Side-chain choices in a minibinder for a NUDIX protein

A surface that mixes aromatic rings with acidic and basic groups poses a chemical problem: a binder must cover the nonpolar parts without cutting charges off from water or a partner. Here that surface belongs to a NUDIX domain-containing protein from the Terrabacteria group. All structures and outcomes below are computed, with no experiment behind them.

Target sequence: MSRTEISEITVLCLISDGDKVLLQNRVKEDWKGYTLPGGHVEMGESFVDAVIREMKEETGLDIKNPRLAGVKQFPVRDGKYENGRYIVFLFKTCEFVGNVISSDEGQMEWVEKSKLSEFETVDDLEELLEVINNPELTEFQYLVEGDNWMVSVK

Starting binder, 63 residues in three helices: MTVEEFIEEYLKESERLARSEEDKEEAARIRRELAYLEREGGTADDFLQFQHQAKKLLERILQ

Predicted starting complex, target first:
């Protein structure tokens, strides 16, 4: 048996400025849900290079010193990735230059950390942020049984 | 079943059983967003979010 599997690999970044974090509000059609900016790692691309590139494309910012804060992963069971894996490298930084520019994928907003509960977010964003911000945690995992997707943080 | 197969199953049942215009429109919205994701290349995470939304819609209709 091969020790390889097909994987879809992405990066996300938590960009902070004092009491605020930068979120993406996907506003096309009636899509609602604040999330972290990010996107796919290109074929052969460094993960650090990918997160810097994606933040420039998505937010307009030139981020500095992104730090790996954790990993999100779960099995992919659609017809595209039979028994494959979806992997997200979770980065964070508070160092950047430039001014935020919204992208075609959505409007970028600085949101006060204390007001995050007032925003409609994608499912499980609170647990994802816990992994990113707690140095004792490393992994956000979905445990999957049928249509039940349960969060496990480790 | 795959995430996409679960989504289709939930939407078909929601469309069959929905009585309010709100529930009918929510099913239509989810279908529009899925069509967009398929054209533009969504992530596995994106499709999973819509499975959760479609499941919640059906559960609301069945209450």
């Amino acid at each position: 048996m091969s020790r390889t599997e097909i994987s879809e690999i992405t990066v996300l970044c938590l960009i902070s400025d004092g009491d605020k974090v930068l979120l993406q509000n996907r506003v096309k059609e009636d899509w609602k849900g604040y999330t972290l900016p990010g996107g796919h790692v290109e074929m052969g691309e460094s993960f650090v290079d990918a997160v810097i590139r994606e933040m420039k494309e998505e937010t307009g910012l030139d981020i500095k010193n992104p730090r790996l804060a954790g990993v999100k992963q779960f099995p992919v069971r659609d017809g595209k990735y039979e028994n494959g894996r979806y992997i997200v490298f979770l980065f964070k930084t508070c160092e950047f230059v430039g001014n935020v520019i919204s992208s075609d994928e959505g409007q970028m907003e600085w949101v006060e950390k204390s007001k995050l509960s007032e925003f409609e977010t994608v499912d499980d964003l609170e647990e994802l942020l816990e992994v990113i911000n707690n140095p004792e945690l490393t992994e956000f995992q979905y445990l999957v049984e049928g249509d039940n997707w349960m969060v496990s943080v480790k | 079943m795959t995430v996409e197969e679960f989504i289709e199953e939930y939407l078909k049942e929601s469309e069959r059983l929905a009585r309010s215009e709100e529930d009918k429109e929510e099913a239509a919205r989810i279908r529009r967003e899925l069509a967009y994701l398929e054209r533009e290349g969504g992530t596995a995470d994106d499709f999973l979010q819509f499975q959760h939304q479609a499941k919640k819609l059906l559960e609301r209709i069945l209450q």

Each variant is made from the baseline, the highest-ranking design so far, and compared with it. Residues are the binder's unless assigned to the target.

1. A44L ranks far lower. Ala44 begins helix 3, lying against target Phe74 and Tyr86 while its backbone hydrogen-bonds to target Glu8. The variant cannot be placed reliably on the target, perhaps because leucine needs more room than this spot offers.

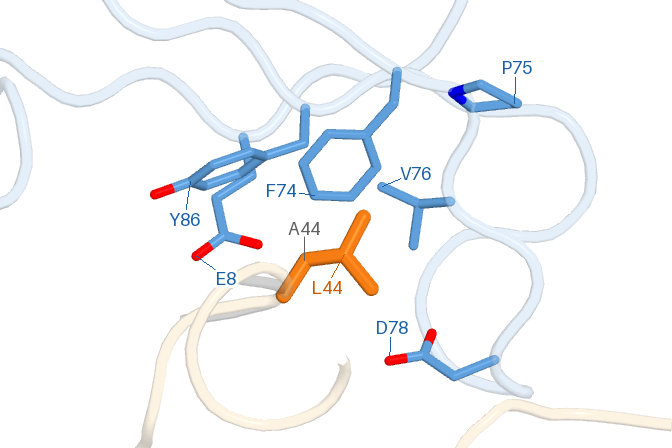
A44L laid onto the baseline pose, with the old side chain gray, the new one orange, and target residues including Glu8, Phe74 and Tyr86 blue. Throughout, dashed lines are the polar contacts of just the one model drawn; the discussion ignores those that don't recur across predictions.

2. E33A ranks higher and becomes the baseline. Glu33, in helix 2, rests against target Glu29 and Trp31, which alanine only grazes. Removing a carboxylate from beside an acidic loop probably gains more than the lost contact costs.

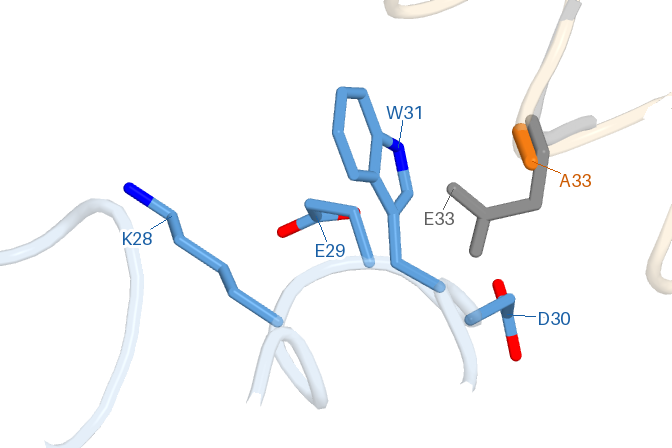
E33A beside target Glu29, Asp30 and Trp31.

3. With E26D+R29Y, computed binding goes down. The shorter Asp26 loses the salt bridge to target Lys32. Tyr29 lies against target Asp30 and Trp31 but lacks arginine's hydrogen bond to the backbone of that aspartate. Either loss could be responsible.

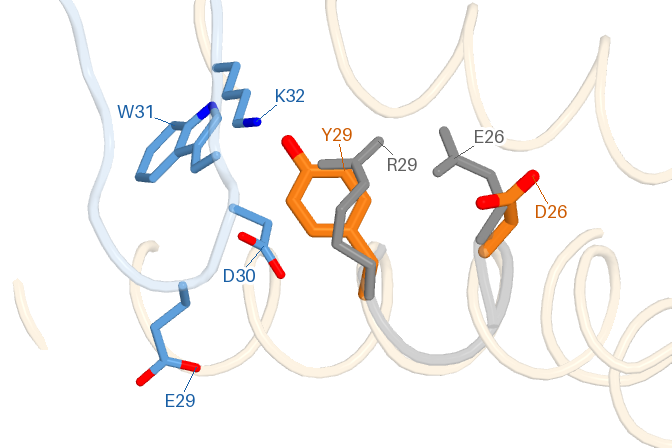
E26D and R29Y with target Asp30, Trp31 and Lys32.

4. F6Y+F50L is superior by the score, and both substitutions are carried forward. Position 6 still meets target Gly146 and Asp147, and position 50 still meets target Trp31. Nearby, Gln49 now touches that tryptophan, and Gln53 hydrogen-bonds to the backbone of target Lys32. The smaller leucine may let its neighbors settle, but neither substitution is tested alone.

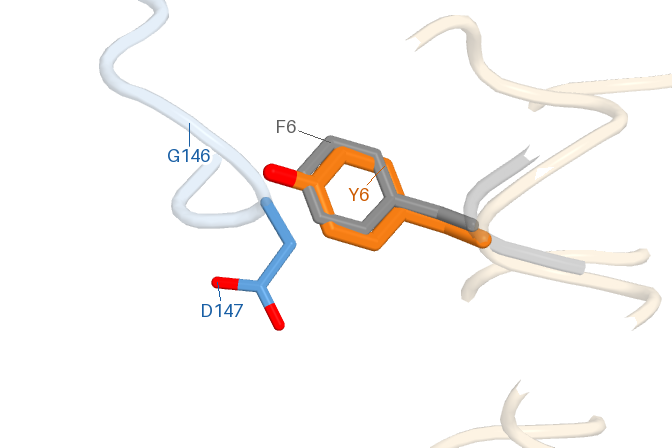
F6Y next to target Gly146 and Asp147.

5. D45P+D46S+L50F is far less likely to bind, by the model, and yields no dependable pose. It removes the carboxylates that pair Asp45 with target Lys72 and Asp46 with target Arg26. That is a plausible cause, although proline's rigidity and the restored phenylalanine may contribute.

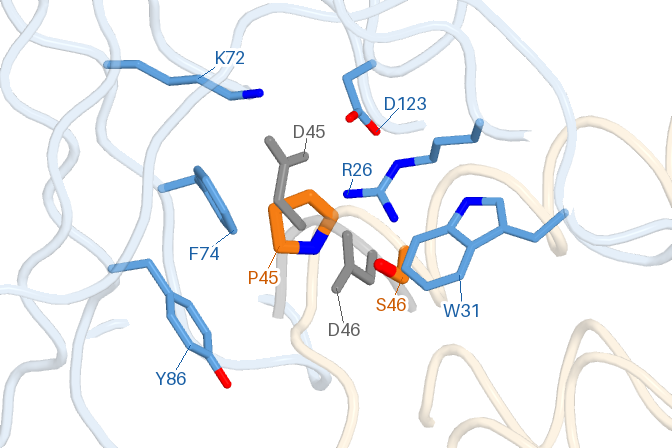
D45P and D46S with target Arg26, Trp31, Lys72 and Tyr86.

6. A33R is inferior by the score. Arginine reaches target Trp31, but Leu50 loses contact with that ring and Gln49 with target Val122. Alanine has now outranked long side chains of both charges, which suggests that size matters here.

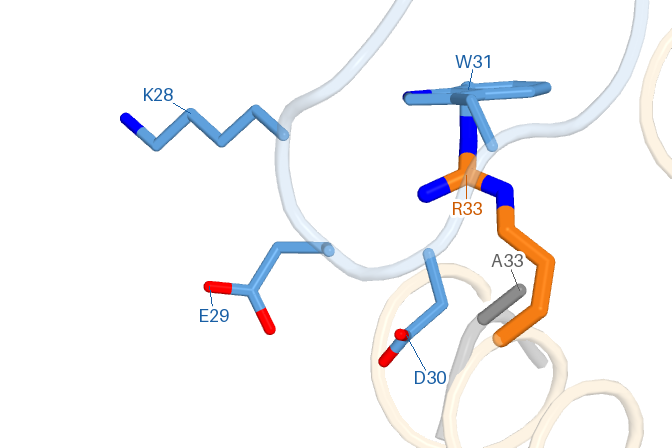
A33R near target Glu29, Asp30 and Trp31.

7. Y36K+Q51Y ranks about level, so the baseline stays. Lys36 adds a salt bridge to target Glu29, while Tyr51 hydrogen-bonds to the backbone of target Asp147 and leans on target Trp149, both of which glutamine only brushes. Tyr6, however, parts from target Gly146. New contacts need not bring a net gain.

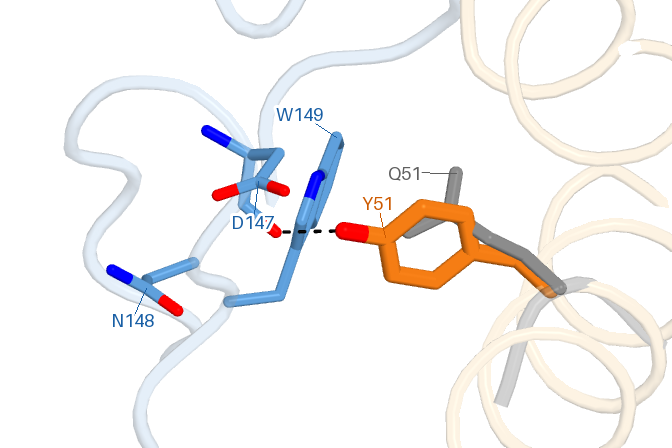
Q51Y with target Asp147, Asn148 and Trp149.

8. With D45S, computed binding goes down. Serine still touches target Tyr86 but gives up the salt bridge to target Lys72 and the contact with target Phe74. This single substitution isolates the value of Asp45, which probably lies in both its charge and its reach.

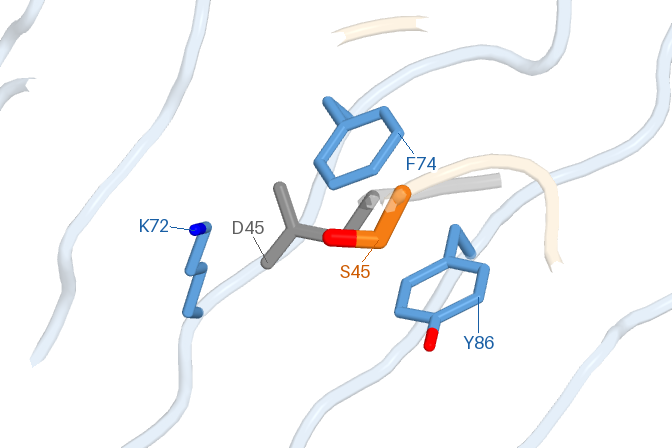
D45S beside target Lys72, Phe74 and Tyr86.

9. T43S+Q51H+H52F is more likely to bind, by the model, and becomes the baseline. Ser43 keeps target Tyr86 but leaves target His40, and His51 rests on target Asp147. Where His52 meets only target Asp123, Phe52 also reaches target Tyr142 and Trp149. Joining these aromatic rings is an attractive explanation, though the three effects are not separated.

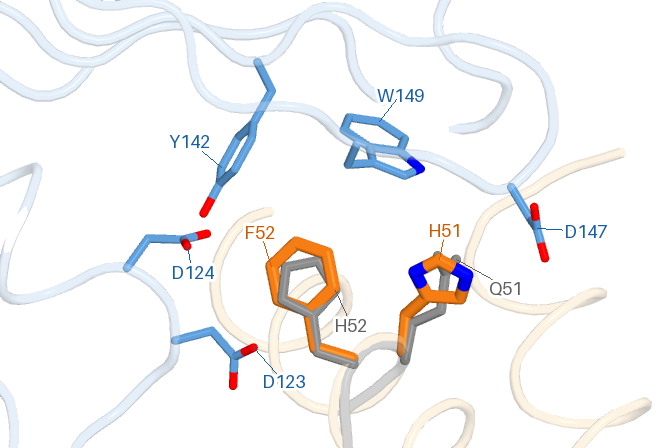
Q51H and H52F with target Asp123, Tyr142, Asp147 and Trp149.

10. H51M+K56R leaves computed binding about unchanged and is not kept. Position 51 trades target Asp147 for target Trp149, and Arg56 preserves lysine's salt bridge to target Asp123. Either positive side chain seems to serve there.

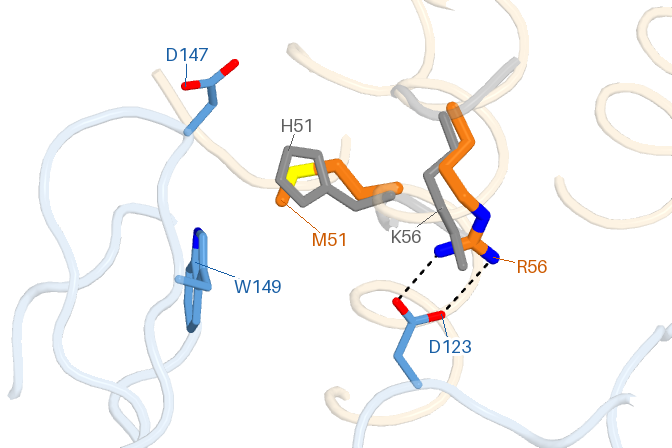
H51M and K56R with target Asp123, Asp147 and Trp149.

11. E26Y+S43N+L48F is far inferior by the score. Tyr26 exchanges the salt bridge to target Lys32 for contact with target Trp31, and Arg29 no longer lies against target Asp30 and Lys32. Asn43 gains a hydrogen bond to target Tyr86, while Phe48 keeps leucine's partners, target Phe74, Tyr142 and Trp149. Disturbed helix 2 contacts or crowding at position 48 could explain the drop.

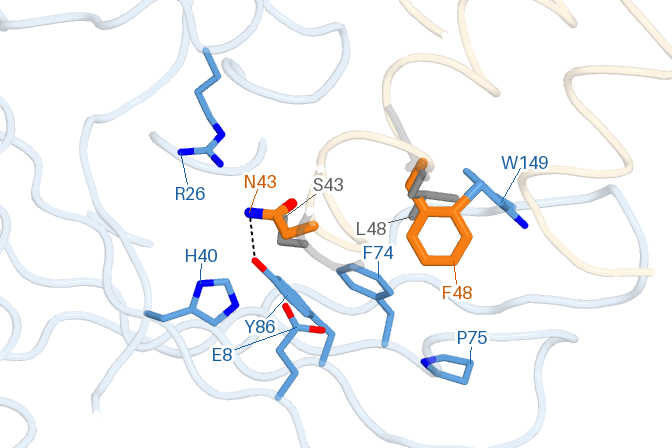
S43N and L48F with target His40, Phe74, Tyr86 and Trp149.

12. M1Y+A44K+D46M ranks far lower, with no trustworthy placement on the target. Met1 hardly engages the target, so suspicion falls on the other positions: lysine puts bulk at Ala44, and methionine cannot replace the salt bridge from Asp46 to target Arg26.

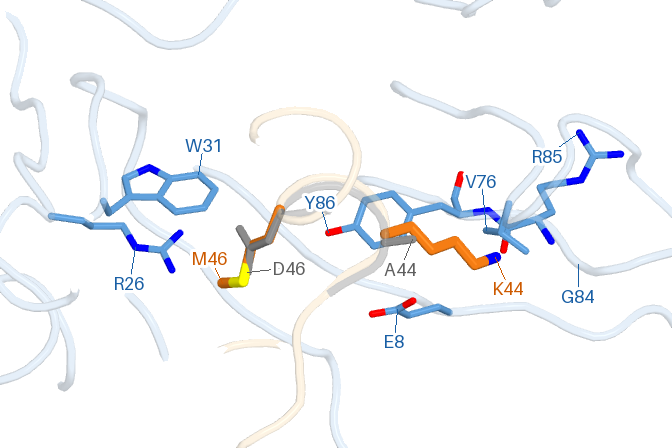
A44K and D46M laid onto the baseline pose, with target Glu8, Arg26, Trp31 and Tyr86.

13. Q49W+K56E is less likely to bind, by the model. Trp49 keeps glutamine's neighbors but moves its hydrogen bond from the backbone of target Asp123 to that of target Lys32, where Gln53 loses its own. Glu56 forfeits the salt bridge to target Asp123, as expected when an acid faces an acid. Both changes may cost something.

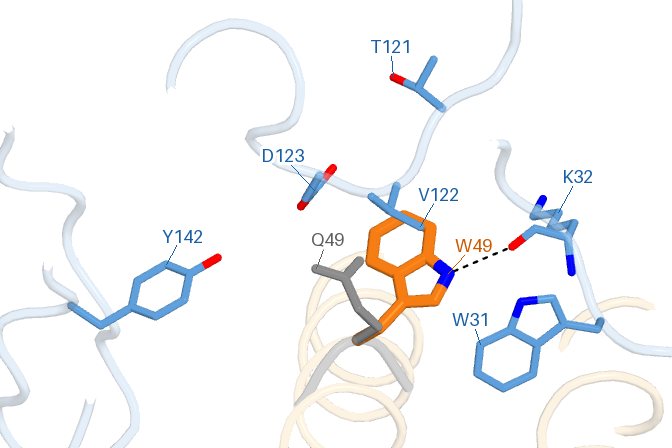
Q49W among target Trp31, Lys32, Val122 and Asp123.

14. With D45T+F52L, computed binding goes down sharply. Thr45 loses target Lys72 and Phe74, Leu52 falls short of target Tyr142 and Trp149, and the Ala44 backbone loses its hydrogen bond to target Glu8. The drop exceeds that of D45S, hinting that the Phe52 ring matters, although threonine's branching could also hurt.

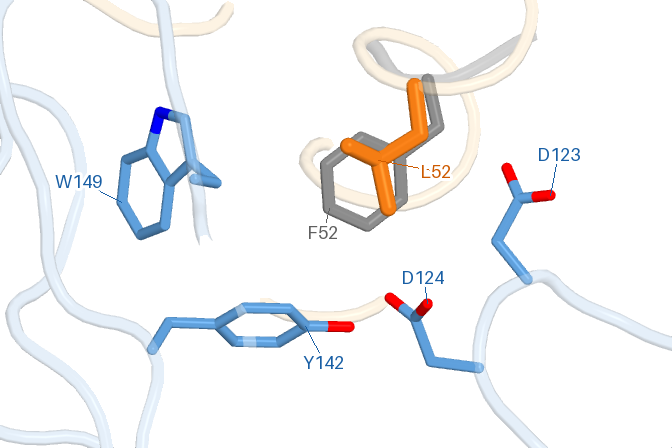
F52L with target Asp123, Tyr142 and Trp149.

15. S43T ranks about the same, and serine stays. Threonine regains target His40, and Ala44 regains target Phe74, without evident benefit. This reversal suggests that the gain in variant 9 comes from Q51H, H52F or both.

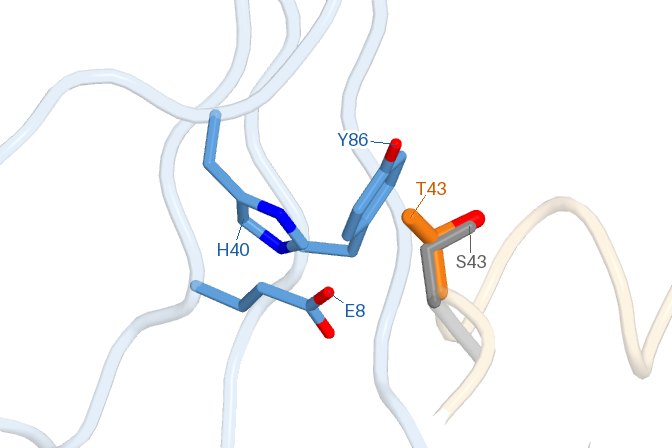
S43T near target Glu8, His40 and Tyr86.

16. A44I+Q53R is far inferior by the score. Ile44 keeps the backbone hydrogen bond to target Glu8 and touches target Phe74, Val76 and Tyr81, but leaves target Tyr86. Arg53 bonds to the target backbone at Asp30 instead of Lys32, and Glu26 and Arg29 lose contacts with that same loop. Bulk at position 44 may shift the whole binder, though Arg53 could share the blame.

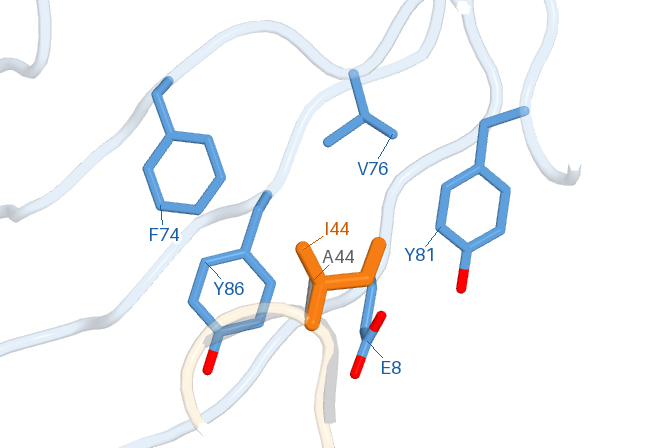
A44I with target Glu8, Phe74, Val76, Tyr81 and Tyr86.

The best design overall is variant 9, which carries F6Y+E33A+T43S+F50L+Q51H+H52F. It ranks far higher than the start, and its interface is predicted with confidence.

Final sequence: MTVEEYIEEYLKESERLARSEEDKEEAARIRRALAYLEREGGSADDFLQLHFQAKKLLERILQ

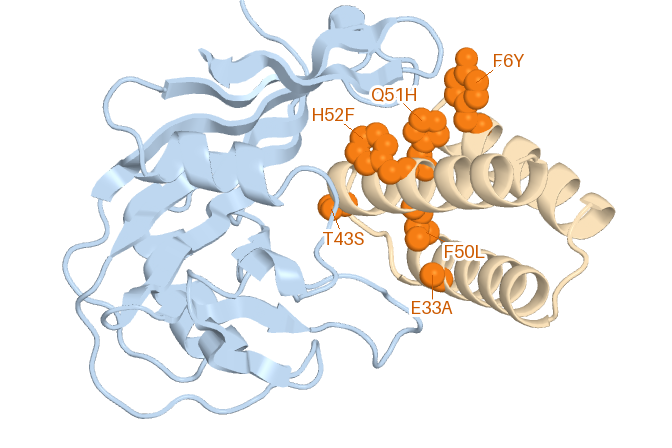
The final complex, with the target pale blue, the binder pale orange, and side chains that differ from the start as orange spheres.

For this target, the predictions favor an interface carried mainly by helix 3. Position 44 should stay small, since every variant that enlarges it ranks far lower. Leu48 and an aromatic Phe52 cover target Tyr142 and Trp149, while Gln49 and Leu50 meet target Trp31. Around them, the favored charges complement the target's: Asp45 for target Lys72, Asp46 for target Arg26, and lysine or arginine at 56 for target Asp123. Of these charges, only Asp45 is tested alone.

On helix 2, the predictions favor Glu26 and Arg29 against the target loop from Asp30 to Lys32, with alanine at 33. Positions 36, 43 and 51 appear more tolerant. The changes to avoid are bulk at 44, long charged side chains at 33, and the removal or reversal of paired charges.